# Nanobody substitutions at a hydrophobic site on a fumarylacetoacetase-like protein

A leucine set among the prolines of a surface loop is the landmark of this site, with nonpolar side chains from nearby strands and loops gathered beside it. The target is a bacterial fumarylacetoacetase-like C-terminal domain-containing protein, and the binder is a 124-residue nanobody. All structures and outcomes here come from computation, not from measurement at the bench.

Target sequence: MTGKVKLLPPILPGKIIALGRNFAKHAKEQNAPVPVEPIIFEKAASSIIGHDSPVVYPSFMVKEFKNEARVDHEVELAVIIGKKASKVKAKDAMKYVFGYTIINDVSARNIQEIDFKKTQPWFRSKCIDTFCPIGPLVVTKDEIKNPHNLNVELRVNGKIRQSDSTKNFIFKIPEMIEYITKYLTLLPGDVISTGTPDGISPVFPGDVMEAEIEKIGVLRNKVVKEKY

Starting nanobody: QVQLVESGGGLVQAGGSLRLSCAASGRKFIFLSRGWFRRAPGKEREFVATIFWINGNTFYTDSVKGRFTISRDHAKNTVSLQMNSLRPEDTAVYYCAASNSLVSIRSVEDVAYWGQGTRVTVSA

Computed backbone of the complex, before any changes:
């Protein structure tokens, strides 16, 4: 009996709120203006996978887009909320942070572009099963005194594709928490994904992605073809 | 350095109760998933119970549901296992287990840190 993977341990976050275009160079590579306020969207909790679990390249992407199918990596610092946060002001925001980890905000780029042109939300492109790798571990906030000066790197098959620093966030973590909690409550275990730098690129079945953030470690996931 | 220290093991008659405790030292809040495994004589370690540190959500193997309760104490940085209605089949070395992953501990490969174990013997 082989090929069966037990993938059903419970997961901590009830929701993941992500920022779009929170690095100026990333906004530029997408031919978009630098945002004047946080762009937020959700990654569905059902999309979460852990370290060393496979990202599944969906067969529907291949069927619909053929050779044009594009699935991209996006390395992001992730903020883990430690206590209930509602209508929190930036000056108090760090009190609500438990710690940090890494997200790879895997994205179906074709679908995202279609939805953007139709004035539809970035939702289905970001929420495909397995498109939210998270890990490999959580570092408490006391271990990272300044989360706004961490090197961020993503490699595919050992080759660097993204390389930047959290010092280049357009909106810093306190601003993210204030903005988000104006509209919704963050609960203990919820996650904020802080945006990705420039250098997004496609990945394919057989590729190995390594997302690395200073003081946290390396989140590693392989890409596998969906078995029909 | 991460250390997990168990206490509370011992000898008890069937139908009795024991409370195991696990104190963690090292990085503050680094153990997001904490739990208990056990190894009966001649068997491999098996999952017993786990708790998420941040929100308190708990999960149990089927054979202990309703009899065992895992709990946390943030002030003491401890996780405990209250074991009620003990049976001879519960005789094992009980190990504290921890992980910093956002995914719950369910198998030995999910565990990043182990305690040394505490022996529980349930006599007929």
């Amino acid at each position: 009996m082989t090929g069966k993977v037990k993938l059903l341990p419970p997961i901590l976050p009830g929701k993941i709120i992500a920022l779009g275009r929170n690095f100026a160079k990333h906004a530029k590579e997408q031919n978009a203006p630098v945002p004047v306020e946080p762009i937020i969207f959700e990654k569905a909790a059902s999309s979460i996978i852990g370290h060393d679990s496979p990202v599944v390249y969906p067969s529907f992407m291949v069927k619909e887009f053929k050779n044009e199918a594009r699935v991209d990596h996006e390395v992001e610092l992730a903020v883990i909320i430690g206590k209930k946060a509602s209508k929190v002001k930036a000056k108090d925001a760090m009190k609500y942070v438990f710690g940090y980890t890494i997200i790879n905000d895997v994205s179906a780029r074709n679908i995202q572009e279609i939805d953007f042109k139709k004035t539809q939300p970035w939702f289905r492109s970001k929420c495909i099963d397995t498109f939210c790798p998270i890990g490999p571990l959580v570092v408490t906030k006391d271990e990272i005194k300044n989360p706004h000066n961490l090197n961020v790197e993503l490699r595919v098959n050992g080759k660097i594709r993204q390389s930047d620093s959290t010092k280049n966030f357009i909106f810093k973590i306190p601003e993210m928490i204030e903005y988000i909690t104006k509209y919704l409550t963050l609960l203990p275990g919820d996650v904020i994904s802080t945006g990705t730098p420039d250098g997004i690129s496609p990945v394919f079945p057989g590729d190995v992605m390594e997302a690395e953030i200073e003081k946290i470690g390396v989140l590693r996931n392989k890409v596998v073809k969906e078995k029909y | 350095q991460v250390q997990l220290v168990e206490s509370g093991g011992g000898l008890v008659q069937a139908g009795g109760s024991l409370r195991l405790s696990c104190a963690a030292s090292g990085r503050k809040f680094i153990f997001l998933s904490r739990g208990w495994f056990r190894r009966a004589p001649g068997k491999e370690r098996e999952f017993v119970a786990t708790i998420f540190w941040i929100n308190g959500n708990t999960f149990y193997t089927d054979s202990v549901k309703g009899r065992f309760t895992i709990s946390r104490d943030h002030a003491k940085n401890t996780v405990s296992l209250q074991m009620n209605s003990l049976r001879p089949e519960d005789t094992a070395v009980y190990y504290c287990a921890a992980s910093n992953s956002l995914v719950s501990i369910r198998s030995v490969e999910d565990v990043a840190y182990w305690g040394q174990g505490t022996r529980v013997t349930v006599s007929a």

Numbering is sequential along each chain and follows no antibody scheme. The landmark leucine is target L12, in the loop from P9 to P13. The nanobody's CDR3 runs along this loop, CDR2 touches it and reaches target F98 and P188, and CDR1 rests on target F98, V138 and T140. Each mutant is built on and compared with the working design, the best sequence up to that point.

## The CDR1 edge and the CDR3 backbone

Mutant 1 carries R27L, F29Y, L32F and N100S, and is predicted to bind the target far less avidly than the working design. In CDR1, L32 originally lies against target F98 and V138, R27 grazes target E143, and F29 has no steady partner. N100 in CDR3 rests on target L137.

The mutant cannot be placed on the target with confidence, so its contacts are unknown. A phenyl ring may be too bulky at position 32, but the four substitutions cannot be judged separately. None is kept.

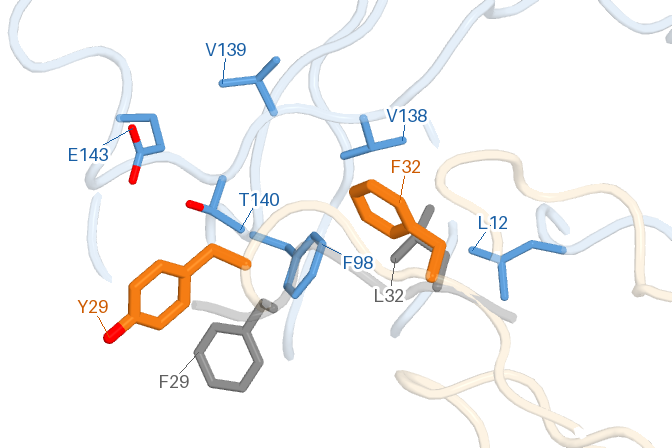
L32F and F29Y, overlaid on the earlier design's pose near target L12, F98, V138 and E143, with old side chains gray, new ones orange and target residues blue. The close-ups each come from a single predicted structure, whose polar contacts are dashed; a bond that most other predictions lack is treated as absent in the text.

Mutant 2 is S104L alone, and its computed annotation is affinity-reducing. S104 in CDR3 sits against target P10 and shares a main-chain hydrogen bond with it, whereas the leucine variant has no reliable pose. Such a bond holds the chains close together, which plausibly leaves little room for a large side chain. Serine stays.

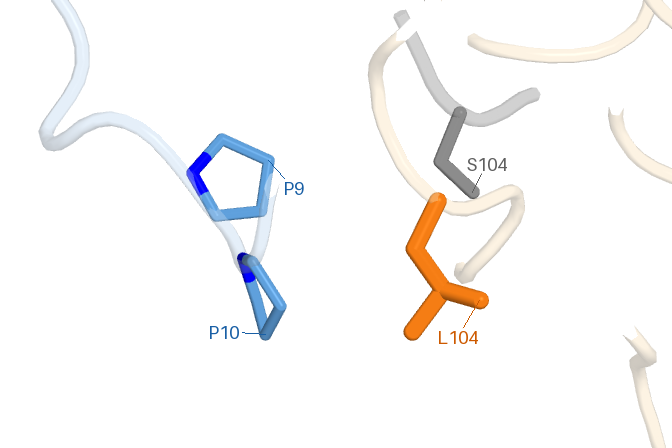
S104L beside target P9 and P10.

## CDR2 and CDR3 around the proline-rich loop

Mutant 3 modifies the binder through F52Y, I54L, N55T and L102F, and its predicted affinity falls steeply. In the working design's CDR2, F52 covers target P10, I11 and L12, I54 meets target F98 and P188, and N55 brushes target L12 and P188. L102 in CDR3 makes a backbone hydrogen bond with target L12 and nestles among L12, I80, I134 and V138.

No dependable binding mode emerges for the mutant. With so much of the interface altered at once, the loss cannot be assigned to one substitution, and the set is dropped.

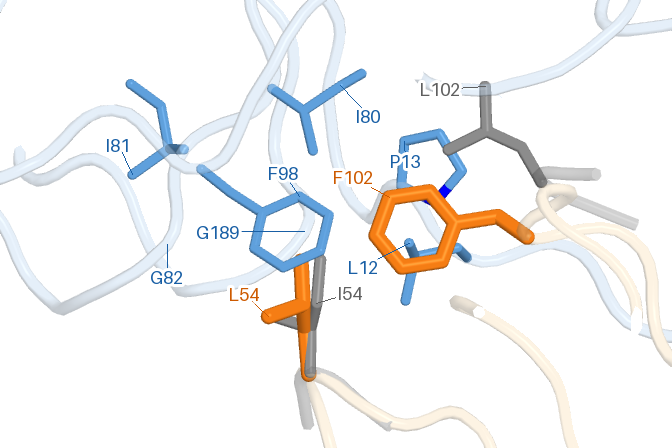
L102F and I54L, overlaid on the earlier design's pose among target L12, P13, I80, I81 and F98.

In mutant 4, F52H, S99T, N100T and V103F are predicted to render the binder far less potent at binding the target. Beforehand, F52 lies on the proline-rich loop, N100 on target L137 and V103 on target P9, while S99 makes no lasting contact. The mutant's placement is uncertain. Histidine is smaller and more polar than phenylalanine and may cover the nonpolar loop less well, though the CDR3 substitutions could also contribute. The working design is unchanged.

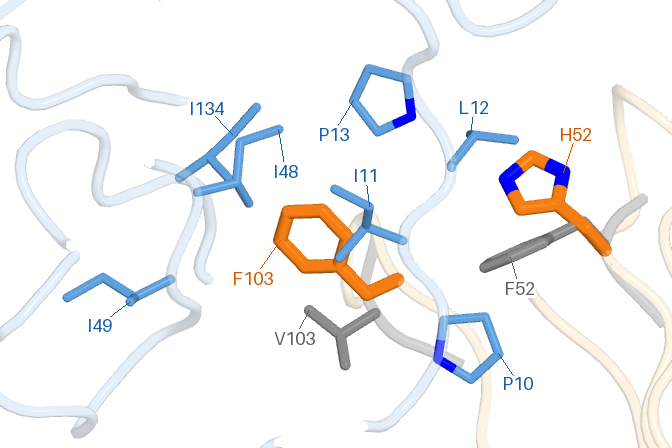
V103F and F52H, overlaid on the earlier design's pose with target P10 to P13, I48, I49 and I134.

Mutant 5, the K28T and F52Y variant, is expected to bind much less avidly than the working design. K28 in CDR1 has no steady contact to lose, so suspicion falls on position 52, where tyrosine would bring a hydroxyl toward target P10, I11 and L12. Those side chains offer it no hydrogen-bonding partner. This remains an inference, since the mutant gives no trustworthy complex and F52Y is not tested alone. Neither substitution is retained.

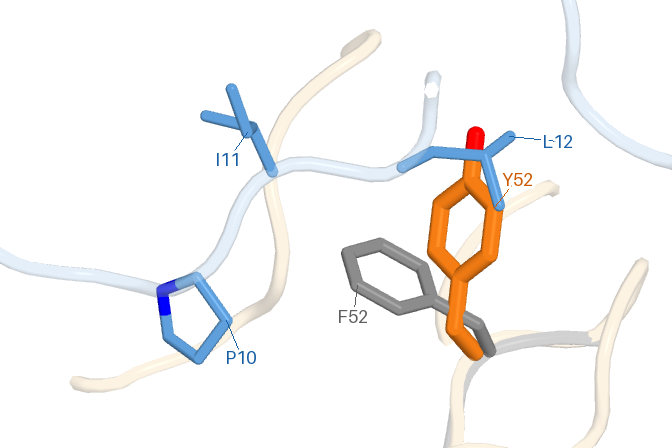
F52Y, overlaid on the earlier design's pose against target P10, I11 and L12.

## The nonpolar surfaces under CDR1 and CDR3

Mutant 6 pairs I30V with L102F, and its computed annotation is strongly affinity-enhancing. F102 preserves the backbone hydrogen bond to target L12 and the packing against L12, I80, I134 and V138, and it also reaches target P13 and T101. The ring appears to fill this hydrophobic hollow more completely than leucine does.

In CDR1, I30 leans on target T140, whereas the shorter V30 meets target F98 and forms a main-chain hydrogen bond with V138. Nearby, binder L32 trades target F98 for L12. A smaller residue at position 30 may let the backbone approach the target chain. Both sites gain interactions, so neither takes sole credit, and both substitutions enter the working design.

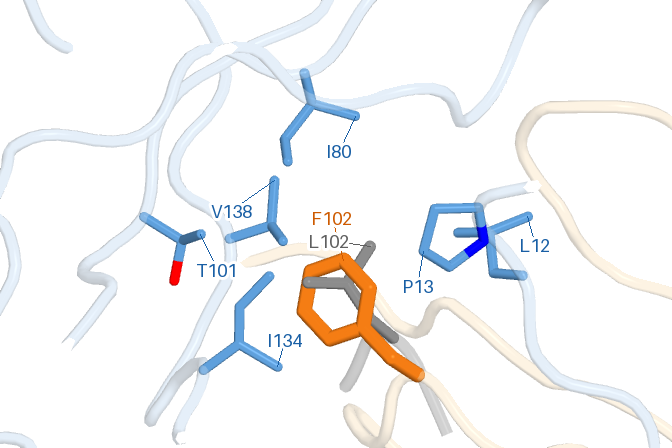
L102F among target L12, P13, I80, T101, I134 and V138.

Mutant 7 alters the binder through L32I and V103Y, and its modelled affinity drops sharply. In the working design L32 touches target L12 and V138, and V103 touches target P9; the mutant has no convincing pose. Isoleucine branches next to the backbone and may fit poorly at position 32, or the tyrosine hydroxyl may be unwelcome in nonpolar surroundings. Both substitutions are set aside.

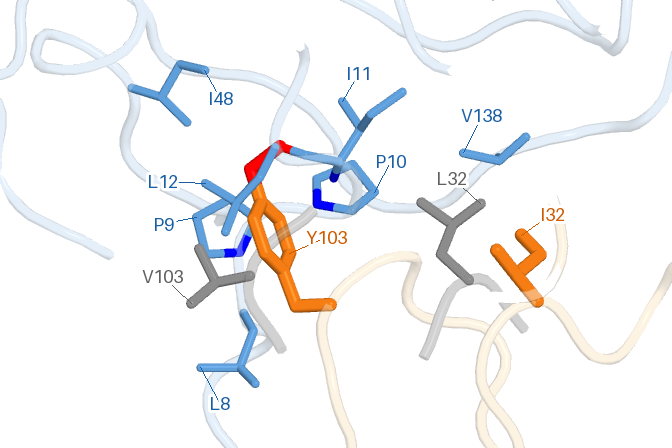
V103Y and L32I with target L8 to L12, I48 and V138.

In mutant 8, R27Q, V30L, V103L and S104M are expected to leave the binder much less potent at binding. R27 has no stable partner and V103 rests on target P9, while V30 and S104 hold backbone hydrogen bonds to target V138 and P10, respectively. Enlarging the side chains at both close approaches could push the backbones apart, in line with S104L. No reliable structure is available to check this, and nothing carries forward.

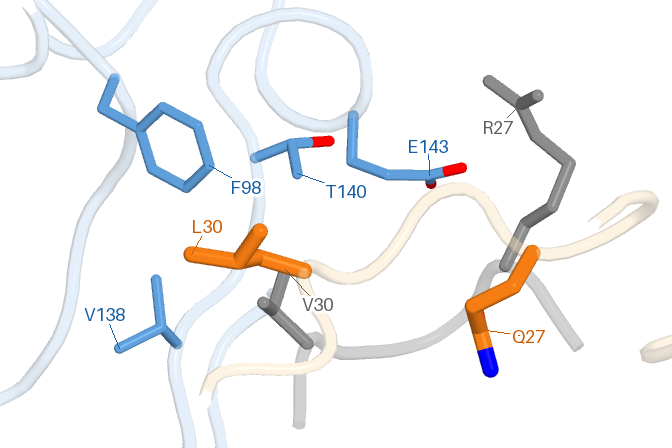
V30L and R27Q near target F98, V138, T140 and E143.

Mutant 9, the V103F variant, is predicted to bind more avidly than the working design. Valine reaches only target P9, whereas phenylalanine spreads across target L8, P9, I11, I48 and I49. Binder I54 and N55 also settle against target L12.

Here the gain belongs to a single substitution, probably because the ring buries a nonpolar patch beyond valine's reach. V103F also appears in mutant 4, which suggests that the loss there comes from its companions or from the earlier background. F103 joins the working design.

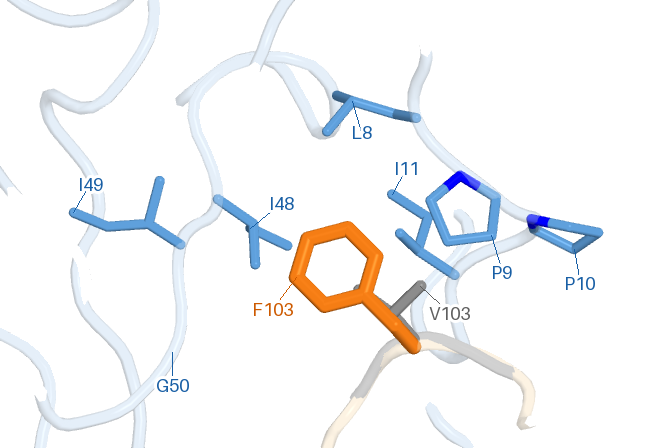
V103F with target L8 to I11, I48, I49 and G50.

## The CDR2 rim and the surface around target F98

Mutant 10 is N57R, and its predicted annotation is strongly affinity-reducing. N57 in CDR2 has no persistent contact with the target, and the arginine variant cannot be positioned reliably. The contacts do not explain this result. The working design keeps N57.

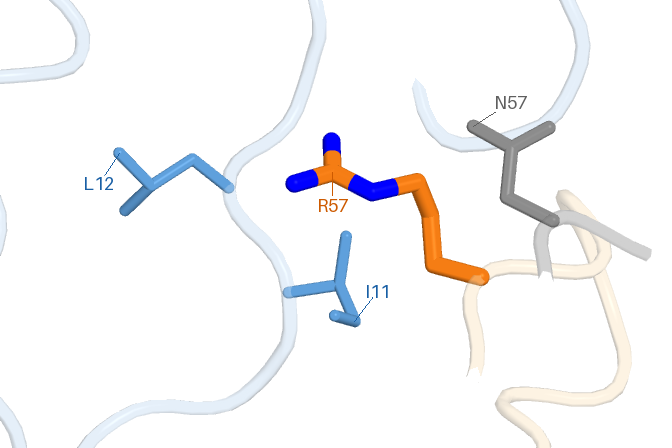
N57R near target I11 and L12.

Mutant 11 changes the binder through F29L, V30D, L32I and I54D, and its computed affinity falls a long way. In the working design, F29 lies on target L137, V30 on F98 and V138, L32 on L12 and V138, and I54 on L12, F98 and P188.

All of these partners are nonpolar, so an aspartate at position 30 or 54 would have to shed water with no countercharge to receive it. That is a plausible cause, but the mutant has no credible pose, and F29L and L32I may add to the loss. All four are discarded.

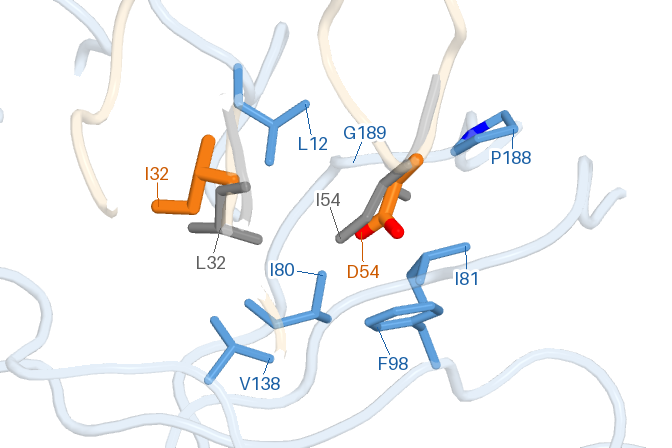
I54D and L32I, overlaid on the earlier design's pose near target L12, I80, F98, V138 and P188.

## CDR3 and the margins of the interface

In mutant 12, N57R, N100T, S104A and A112E are predicted to make the binder more potent at binding the target. N100 by now only skims target P136 and L137, whereas T100 sits against L137, perhaps helped by its methyl group. A104 keeps serine's packing and backbone hydrogen bond with target P10, so the hydroxyl seems dispensable. R57 lightly brushes target P10 and I11, and position 112 has no steady contact before or after.

The substitutions at 100 and 104 are reasonable candidates for the gain, but neither is isolated. Why N57R is tolerated here, despite its large predicted cost alone, is not apparent from the contacts. All four pass into the working design.

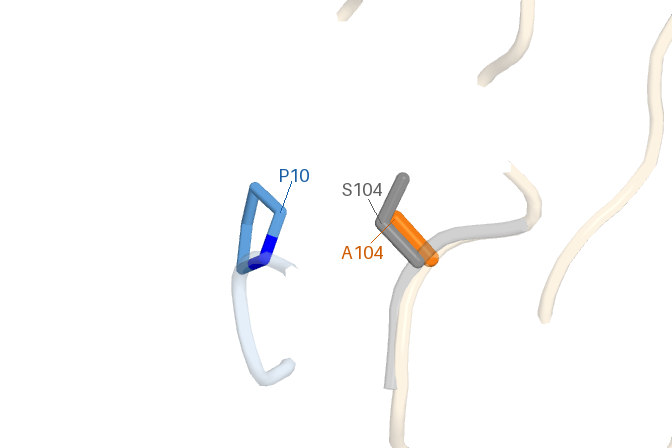
S104A beside target P10.

Mutant 13, with S33N, R34M, N55T and E112L, is expected to bind far less avidly than the working design. Of the original residues only N55 steadily touches the target, at P188, and the mutant's binding mode is unresolved. A branched threonine may sit awkwardly there, or the substitutions at 33 and 34 may disturb the shape of CDR1. None is adopted.

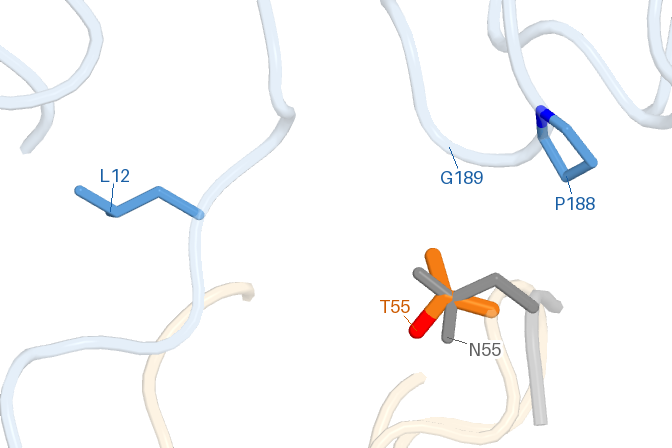
N55T near target L12, P188 and G189.

Mutant 14 combines V30P, N55D, F102E and S107G, and its computed annotation is strongly affinity-reducing. Glutamate would put a charge in the hydrophobic hollow that F102 occupies. Proline lacks an amide hydrogen and constrains the backbone, which could upset the bond between position 30 and target V138. N55D adds a charge beside target P188, while S107 has no regular contact. Without a secure pose these explanations stay tentative, and the working design stands.

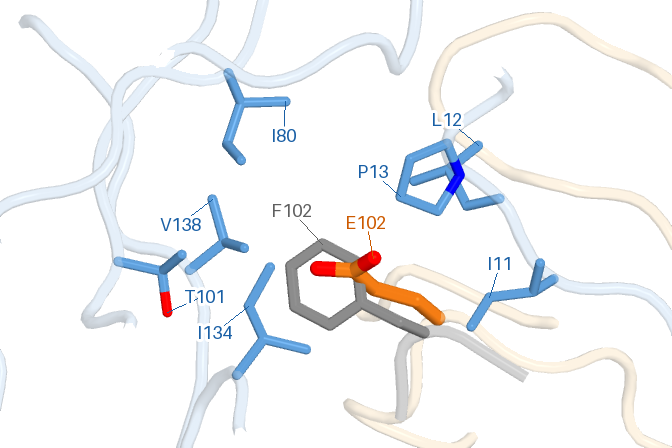
F102E, overlaid on the earlier design's pose among target L12, P13, I80, T101, I134 and V138.

## The whole interface

The best design overall is mutant 12, which differs from the start by I30V, N57R, N100T, L102F, V103F, S104A and A112E. Its interface is modelled with confidence, and it is predicted to bind far better than the starting nanobody.

Final nanobody: QVQLVESGGGLVQAGGSLRLSCAASGRKFVFLSRGWFRRAPGKEREFVATIFWINGRTFYTDSVKGRFTISRDHAKNTVSLQMNSLRPEDTAVYYCAASTSFFAIRSVEDVEYWGQGTRVTVSA

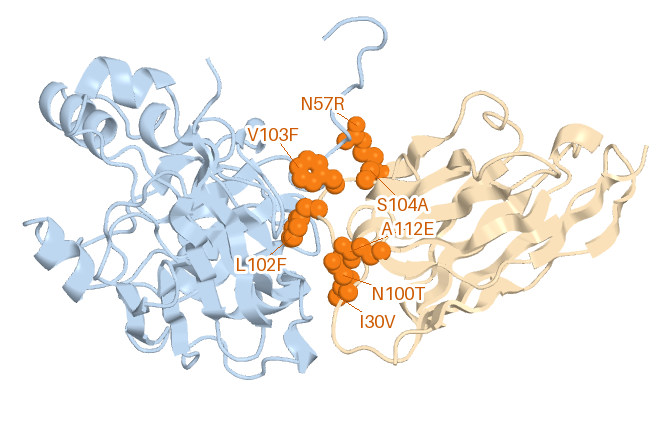
The whole final complex, with the target pale blue, the binder pale orange and the side chains that differ from the start as orange spheres.

The predictions favor a hydrophobic binding face aligned by main-chain hydrogen bonds, from binder positions 102, 104 and 30 to target L12, P10 and V138, respectively. In CDR3 they favor phenylalanine at 102, in the hollow beside target L12, and at 103, reaching target I48 and I49. Compact residues appear to suit the close approaches, with alanine or serine at 104 and valine at 30.

Around this core, the favored design keeps F52 on target P10 to L12, L32 on L12 and V138, and I54 on L12, F98 and P188. At the rim, binder F29 and T100 cover target L137, N55 meets P188, and F59 and R106 rest on P10.

The predictions argue against bulk at 104. They also disfavor charges at 30, 54 or 102, more polar rings at 52, and replacements for L32 or N55, although these cautions rest on mutants that carry several substitutions at once.